The target was a pyridoxamine 5'-phosphate oxidase N-terminal domain-containing protein from Labilibaculum.

Target sequence: MKDLIKLLSQHRDLALATVNDQGSPKVRIFQILQLTEQDLYFATAKNKEVYLQLKENPKVEMVSWHDKISIRVAGTAFFDVSDKIQVEIFGEGQSLEEIYQSVDNPNLVFFRVKMEWAELYDLNSNPPHREFFDGADAKSDL

Starting minibinder: NPEVERLERQLDKAQRRFTLIFDMLQEPIDPSLKSEQDAKFEAKLERLAPIVLRQVFAVERKLRRARRRARRASGQQ

Modelled complex:
Amino acid sequence: MKDLIKLLSQHRDLALATVNDQGSPKVRIFQILQLTEQDLYFATAKNKEVYLQLKENPKVEMVSWHDKISIRVAGTAFFDVSDKIQVEIFGEGQSLEEIYQSVDNPNLVFFRVKMEWAELYDLNSNPPHREFFDGADAKSDL
Amino acid sequence: NPEVERLERQLDKAQRRFTLIFDMLQEPIDPSLKSEQDAKFEAKLERLAPIVLRQVFAVERKLRRARRRARRASGQQ
């Protein structure tokens, strides 16, 4: 888990997959704005298709690929990010302020993905290194 | 090397800024929910994206030069 969190902190862009109301997969890049051992935090807008898709079906899977390291994360999205965390994320990211001007912008919405499992596959090792992380085990270790 | 480390942080910040804007542009606002104000918001992001991308390239160039200077200063080891 510590290695996974470190790698996600160093490369924060993931392709995030959702399912629309017709059962079709949709995918786009999301940037991790903050993370813990349990949750990945993101921002979007209430008038985006991904917001509507996540409200209807909150199940997601994400993947990143960089420097021959693959990280996959599966989880469930929740639109329950506390005001404290929203302010922390907004204050840390000058880009969000430039775009939205205020944490109270009605279009801005934060969500968290509770990690249910993750897989690290690192081809830089010889032999290649692979680890699997279960979100239930991570909570037990805290 | 402090100059290299500073520019690496600047590049990371510029890349995150660009990626955030680009991600917002990749998925269009739902046409059934799109207001005039939403159209202005998208237009703002479309204007910002190339400006921020040029900043990424500018910092990358500075970092490449700084790394070359650091190698020369270290005796090219």
């Amino acid at each position: 888990m510590k290695d996974l969190i470190k790698l996600l902190s160093q490369h924060r862009d993931l392709a995030l997959a959702t399912v629309n109301d017709q059962g079709s997969p949709k995918v786009r890049i999301f940037q991790i704005l903050q993370l813990t051992e349990q949750d990945l935090y993101f921002a979007t807008a209430k008038n985006k298709e991904v917001y509507l898709q996540l409200k209807e079906n909150p199940k997601v899977e994400m993947v990143s690929w960089h420097d021959k390291i693959s990280i996959r994360v599966a989880g469930t999205a929740f639109f329950d990010v506390s005001d404290k965390i929203q302010v922390e994320i907004f204050g840390e990211g000058q880009s969000l302020e430039e775009i939205y001007q205020s944490v109270d912008n009605p279009n801005l919405v934060f969500f968290r993905v509770k990690m249910e499992w993750a897989e690290l596959y690192d081809l830089n090792s010889n032999p290649p290194h692979r680890e699997f992380f279960d979100g239930a085990d991570a909570k037990s270790d805290l | 090397n402090p100059e290299v480390e500073r520019l690496e942080r600047q590049l990371d910040k510029a890349q995150r800024r660009f990626t955030l804007i680009f991600d917002m542009l990749q998925e269009p606002i739902d046409p059934s929910l799109k207001s005039e104000q939403d159209a202005k918001f998208e237009a703002k992001l479309e204007r910002l994206a190339p400006i921020v991308l040029r900043q990424v390239f500018a910092v990358e160039r500075k970092l490449r030069r700084a790394r070359r200077r650091a190698r020369r200063a270290s005796g090219q080891q």

All structures and outcomes here were computed rather than measured, so real binding may differ.

## Design 1: Leu45Val

Leu45, in the binder's second helix, only grazed target Ile99. The sequence containing Leu45Val was predicted to bind about as tightly as the start, which remained the baseline. Valine made no steady target contact, and binder Arg17 lost its contact with target Ser95, suggesting that neither interaction mattered much.

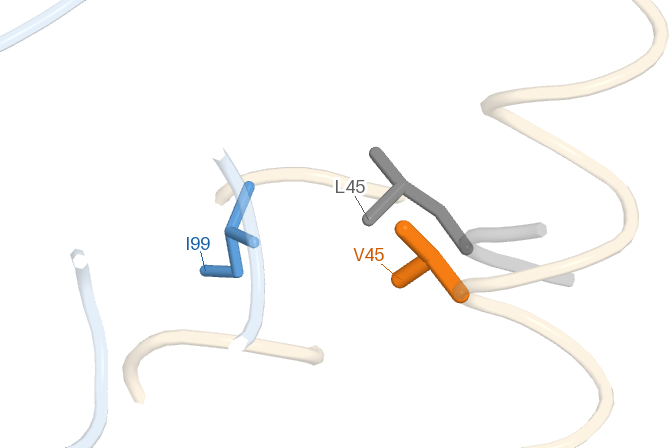
Leu45Val beside target Ile99, with the old side chain gray, the new one orange and target residues blue. Each close-up shows one of several predicted models, with close polar atoms joined by dashes; the text counts only contacts that most of the models share.

## Design 2: Glu27Arg

Glu27, in the binder's loop, hydrogen-bonded through its backbone to target Lys48. The Glu27Arg variant looked like a worse binder than the baseline in the prediction and was dropped. It could not be placed reliably on the target, so repulsion between the new positive charge and target Lys48 or Arg28 was only a possible explanation.

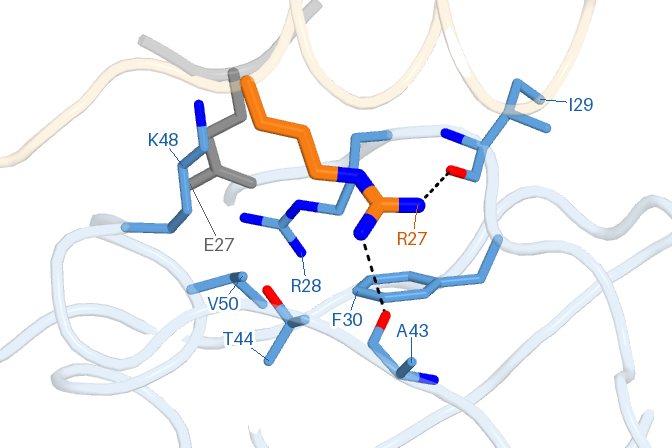
Glu27Arg among target residues including Arg28, Lys48 and Val50.

## Design 3: Lys13Arg

Lys13, in the binder's first helix, brushed target Gln94. The binder with Lys13Arg was a comparable predicted hit, and the baseline stood. Arginine preserved the charge but found no steady partner, as might be expected at the edge of an interface.

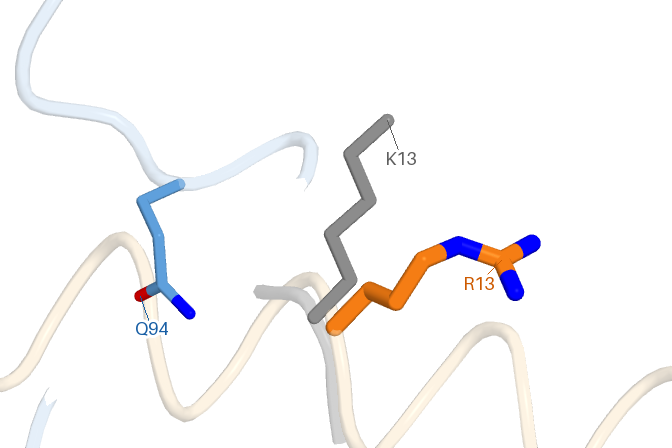
Lys13Arg near target Gln94.

## Design 4: Arg17Leu

Binder Arg17, in the first helix, rested against target Ser95 and formed a salt bridge with target Glu98. With Arg17Leu, the complex was expected to be less stable, so arginine stayed. No trustworthy binding arrangement emerged, but leucine cannot pair with a carboxylate, making the lost salt bridge a plausible cause.

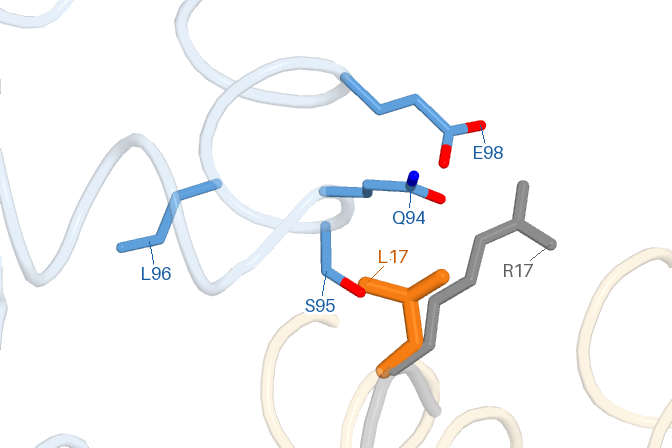
Arg17Leu laid onto the baseline's pose, with target Gln94, Ser95, Leu96 and Glu98.

## Design 5: Ile21Leu

One turn further along, binder Ile21 leaned on target Ile99. Following Ile21Leu, the modelled complex was about equally stable, and the change was not kept. Leucine had no consistent target contact, so this bit of hydrophobic packing seemed dispensable.

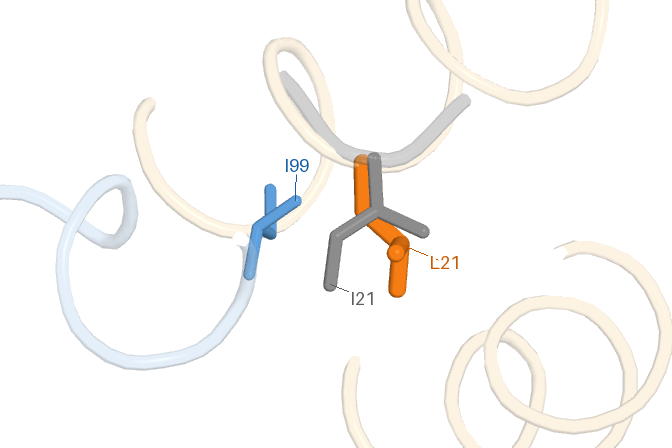
Ile21Leu next to target Ile99.

## Design 6: Pro31Ala

Pro31, in the binder's loop, made marginal contact with target Glu49. The sequence containing Pro31Ala bound with essentially unchanged predicted tightness, leaving the baseline in place. Alanine did not engage the target steadily, and the loop apparently did not need proline's rigidity here.

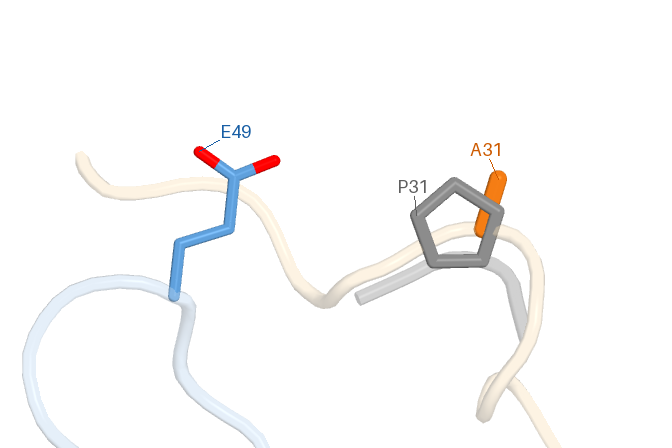
Pro31Ala near target Glu49.

## Design 7: Leu20Trp

Leu20, in the binder's first helix, sat against Ser95, Leu96 and Ile99 of a target helix. The modelled Leu20Trp variant looked neither better nor worse than the baseline and was set aside.

Tryptophan touched target Leu96 and Ile99 and also reached Ala43, Tyr100 and Leu108. Meanwhile, binder Met24 lost target Ile99, and binder Asp23 no longer lay close to target Asp13. The hydrophobic patch seemed to have room for a large ring, though rearrangement may have offset the extra packing.

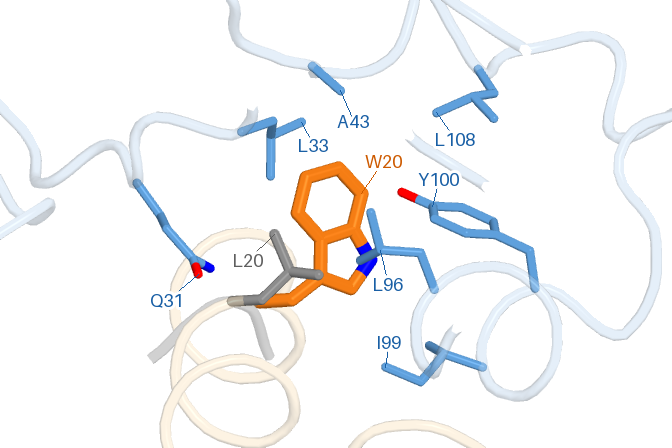
Leu20Trp among target residues including Ala43, Leu96, Ile99, Tyr100 and Leu108.

## Design 8: Lys13Leu

This change removed the charge of binder Lys13, which had skimmed target Gln94. The binder with Lys13Leu was computed to be a comparable hit and was not carried forward. Like arginine, leucine formed no lasting contact, again suggesting a peripheral position.

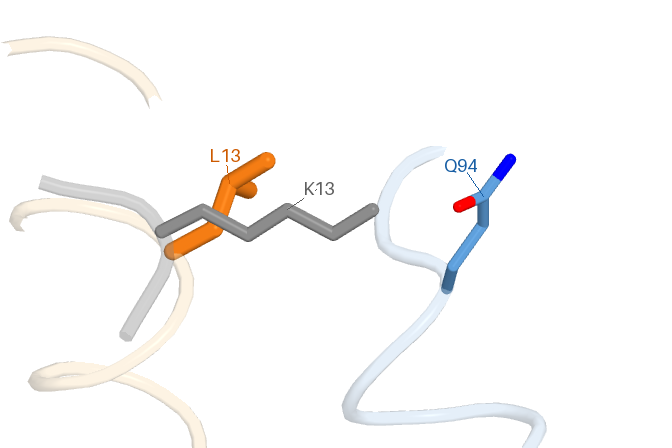
Lys13Leu beside target Gln94.

## Design 9: Thr19Ile

Thr19, in the binder's first helix, lightly touched target Asp13 and Gln31. With Thr19Ile, the complex was expected to be about as stable as before, so threonine stayed. Isoleucine settled against target Asp13, binder Gln26 reached target Arg28, and binder Asp23 was no longer near target Asp13. These shifts brought no evident net benefit.

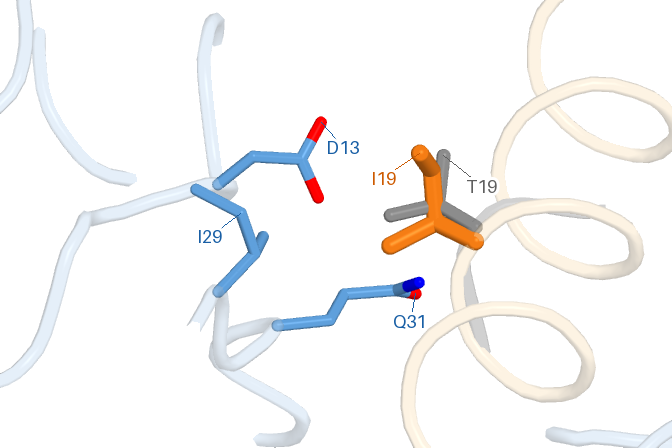
Thr19Ile with target Asp13, Ile29 and Gln31.

## Design 10: Asp30Val

Asp30, in the binder's loop, shared a backbone-to-backbone hydrogen bond with target Asn47 and lay against target Leu52. Following Asp30Val, the predicted complex was far more stable, and this design became the baseline.

Valine kept both interactions and added packing against target Glu49. A nonpolar side chain probably suited the neighboring leucine better than a carboxylate, which is costly to shield from water. Removing a negative charge near the glutamate may also have helped.

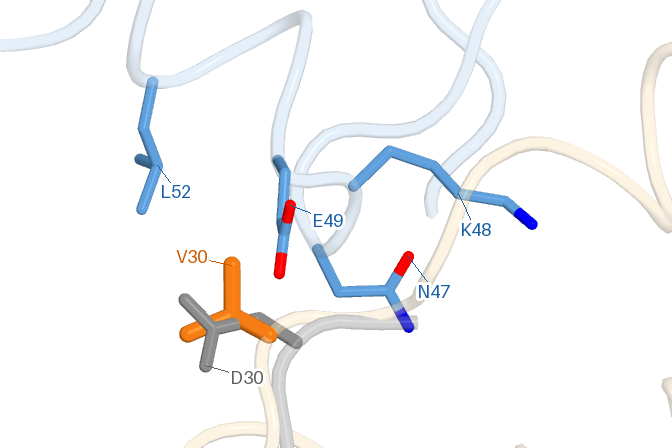
Asp30Val with target Asn47, Lys48, Glu49 and Leu52.

## Design 11: Thr19Leu

In the new baseline, binder Thr19 hydrogen-bonded to target Gln31. The sequence containing Thr19Leu was predicted to bind with much the same tightness and was not kept. Leucine exchanged that bond for contact with target Asp13, apparently an even trade.

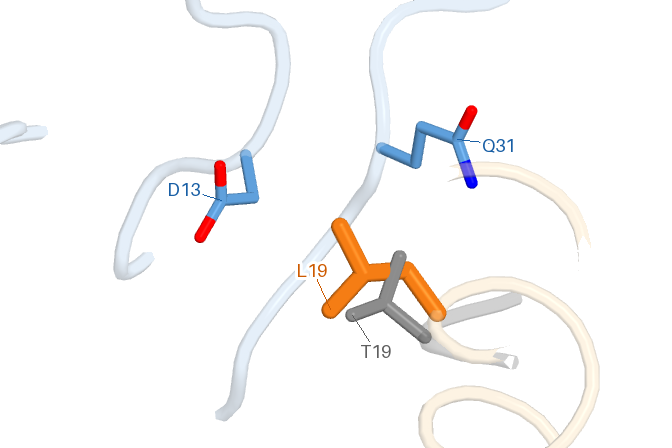
Thr19Leu near target Asp13 and Gln31.

## Design 12: Asp23Gln

Asp23, in the binder's first helix, touched target Ile29 and sat near the like charge of target Asp13. The Asp23Gln variant looked like a better binder in the prediction, and the change joined Asp30Val in the baseline.

Glutamine lay against target Phe30 and hydrogen-bonded to the backbone of target strand residues Gln31 and Ala43. Binder Thr19 gained packing and a hydrogen bond with target Asp13, while binder Phe22 met target Ile29. The longer, neutral amide likely relieved repulsion while reaching backbone groups that aspartate could not.

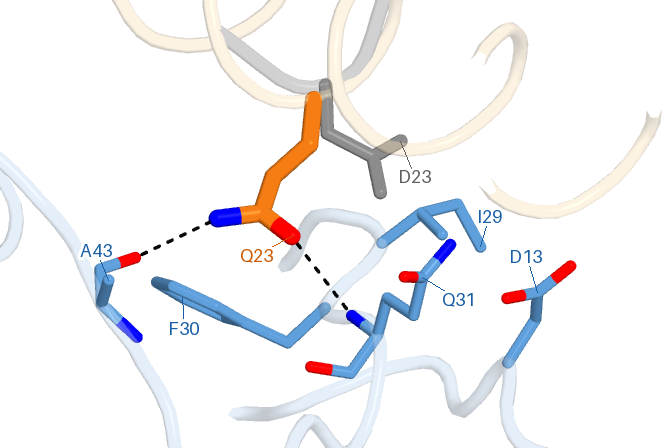
Asp23Gln with target Asp13, Ile29, Phe30, Gln31 and Ala43.

## Design 13: Ile29Pro

The binder's own Ile29, in its loop, nestled against target loop residues Asn47 and Lys48. The binder with Ile29Pro was a weaker predicted hit than the baseline and was dropped.

Proline retained only the Asn47 contact. Binder Glu27 lost its packing with target Lys48, and binder Pro28 lost both packing and a backbone hydrogen bond with target Glu49, although binder Gln26 gained contact with target Ile29. Proline's restricted backbone probably shifted the loop out of its close fit.

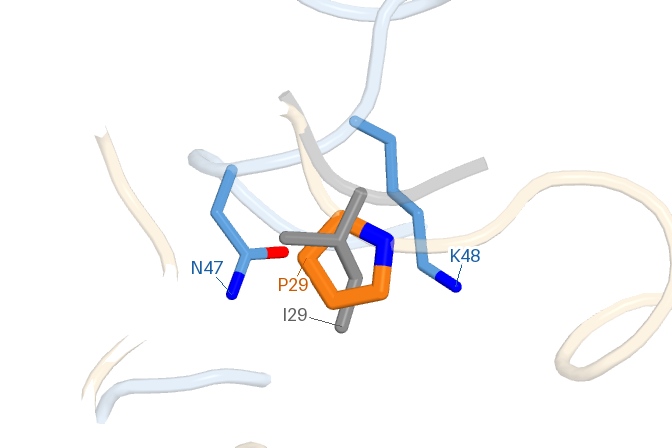
Ile29Pro beside target Asn47 and Lys48.

## Design 14: Phe41Tyr

Phe41, in the binder's second helix, contacted target Ile99 and Tyr100. With Phe41Tyr, the complex was expected to be roughly as stable as before, and the baseline held. Tyrosine hydrogen-bonded to the backbone of target Ile99 and touched target Ser102 and Val103, perhaps just compensating for the hydrophobic packing it replaced.

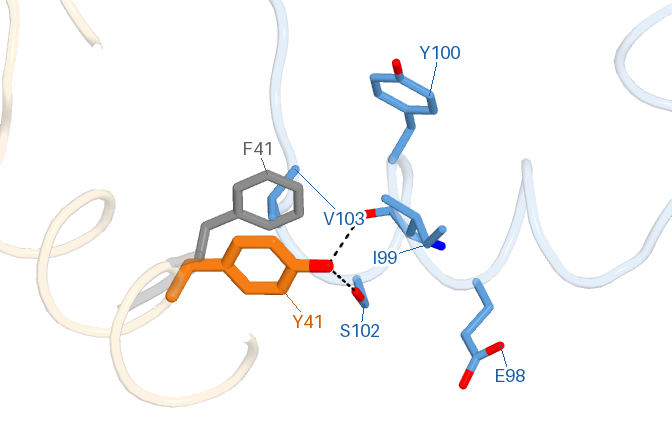
Phe41Tyr with target Glu98, Ile99, Tyr100, Ser102 and Val103.

## Design 15: Met24Tyr

Met24, late in the binder's first helix, touched target Tyr100 and hydrogen-bonded through its backbone to target Lys48. Following Met24Tyr, the modelled complex was more stable, and the change was carried forward.

Tyrosine kept the backbone bond and now lay against target Lys48 and Ile99. Binder Arg17 gained packing with target Glu98, while binder Leu20 and Ile21 gave up target Ile99. The rigid ring may have filled the space between the target's loop and helix better than flexible methionine.

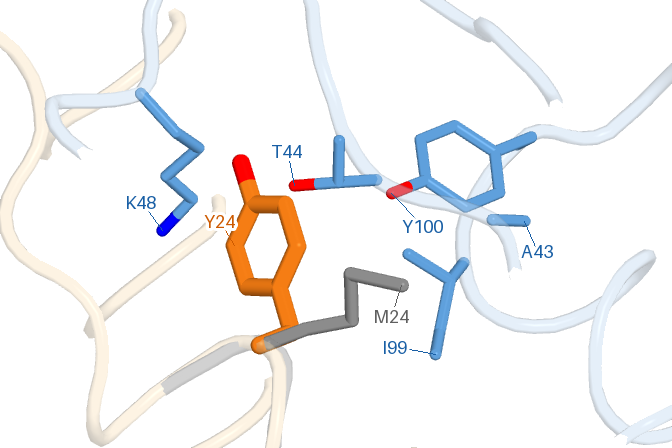
Met24Tyr with target Ala43, Thr44, Lys48, Ile99 and Tyr100.

## Design 16: Arg16Ala

Arg16, in the binder's first helix, touched target Gln31 and the similarly charged target Arg12, and its backbone hydrogen-bonded to Gln31. The sequence containing Arg16Ala bound with about the same computed tightness, so arginine stayed. Alanine kept only the backbone bond, and binder Arg17 shifted its packing from target Glu98 to Ser95. Lost packing and relieved repulsion may have cancelled out.

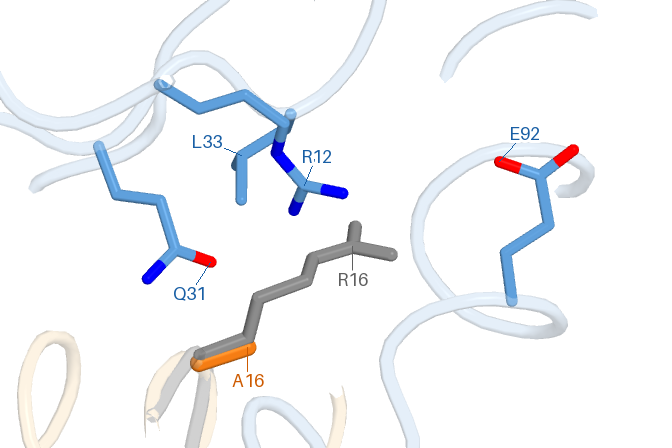
Arg16Ala with target Arg12, Gln31, Leu33 and Glu92.

## Design 17: Thr19Gln

Binder Thr19 now both touched and hydrogen-bonded to target Asp13. The Thr19Gln variant looked neither better nor worse than the baseline in the prediction and was not kept. Glutamine held the contact without the bond, binder Phe22 lost target Ile29, and binder Arg17 again moved its packing from target Glu98 to Ser95. As with isoleucine and leucine, the position seemed tolerant.

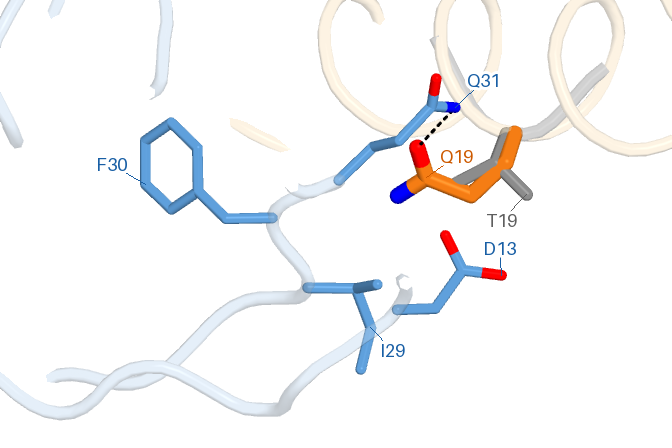
Thr19Gln with target Asp13, Ile29, Phe30 and Gln31.

## The best design and what the predictions favored

The top-ranked variant was Asp23Gln/Met24Tyr/Asp30Val. It was predicted to bind far better than the start, with a confidently modelled interface.

Final sequence: NPEVERLERQLDKAQRRFTLIFQYLQEPIVPSLKSEQDAKFEAKLERLAPIVLRQVFAVERKLRRARRRARRASGQQ

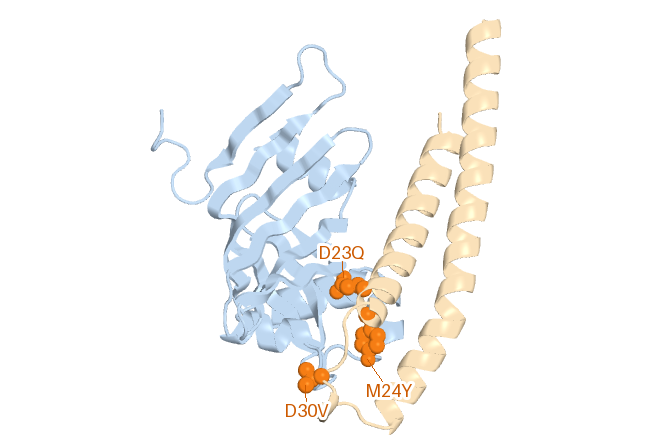
The whole final complex, with the target pale blue, the binder pale orange and the Asp23Gln/Met24Tyr/Asp30Val side chains as orange spheres.

The predictions favored an interface carried mainly by the binder's first helix and the following loop. In the helix, they preferred a neutral amide at position 23 to bond to the target's strand backbone, an aromatic ring at 24 between target Lys48 and Ile99, and arginine at 17 opposite target Glu98. In the loop, they preferred a small hydrophobic side chain at 30 against target Glu49 and Leu52, with binder Glu27 and Ile29 retained and backbone hydrogen bonds running along target Asn47 to Glu49.

The choices to avoid in the binder were aspartate at 23 or 30, arginine at 27, proline at 29 and leucine at 17. Binder positions 13, 16, 19, 20, 21, 31, 41 and 45 tolerated the substitutions tried, and extra contacts there did not by themselves improve predicted binding.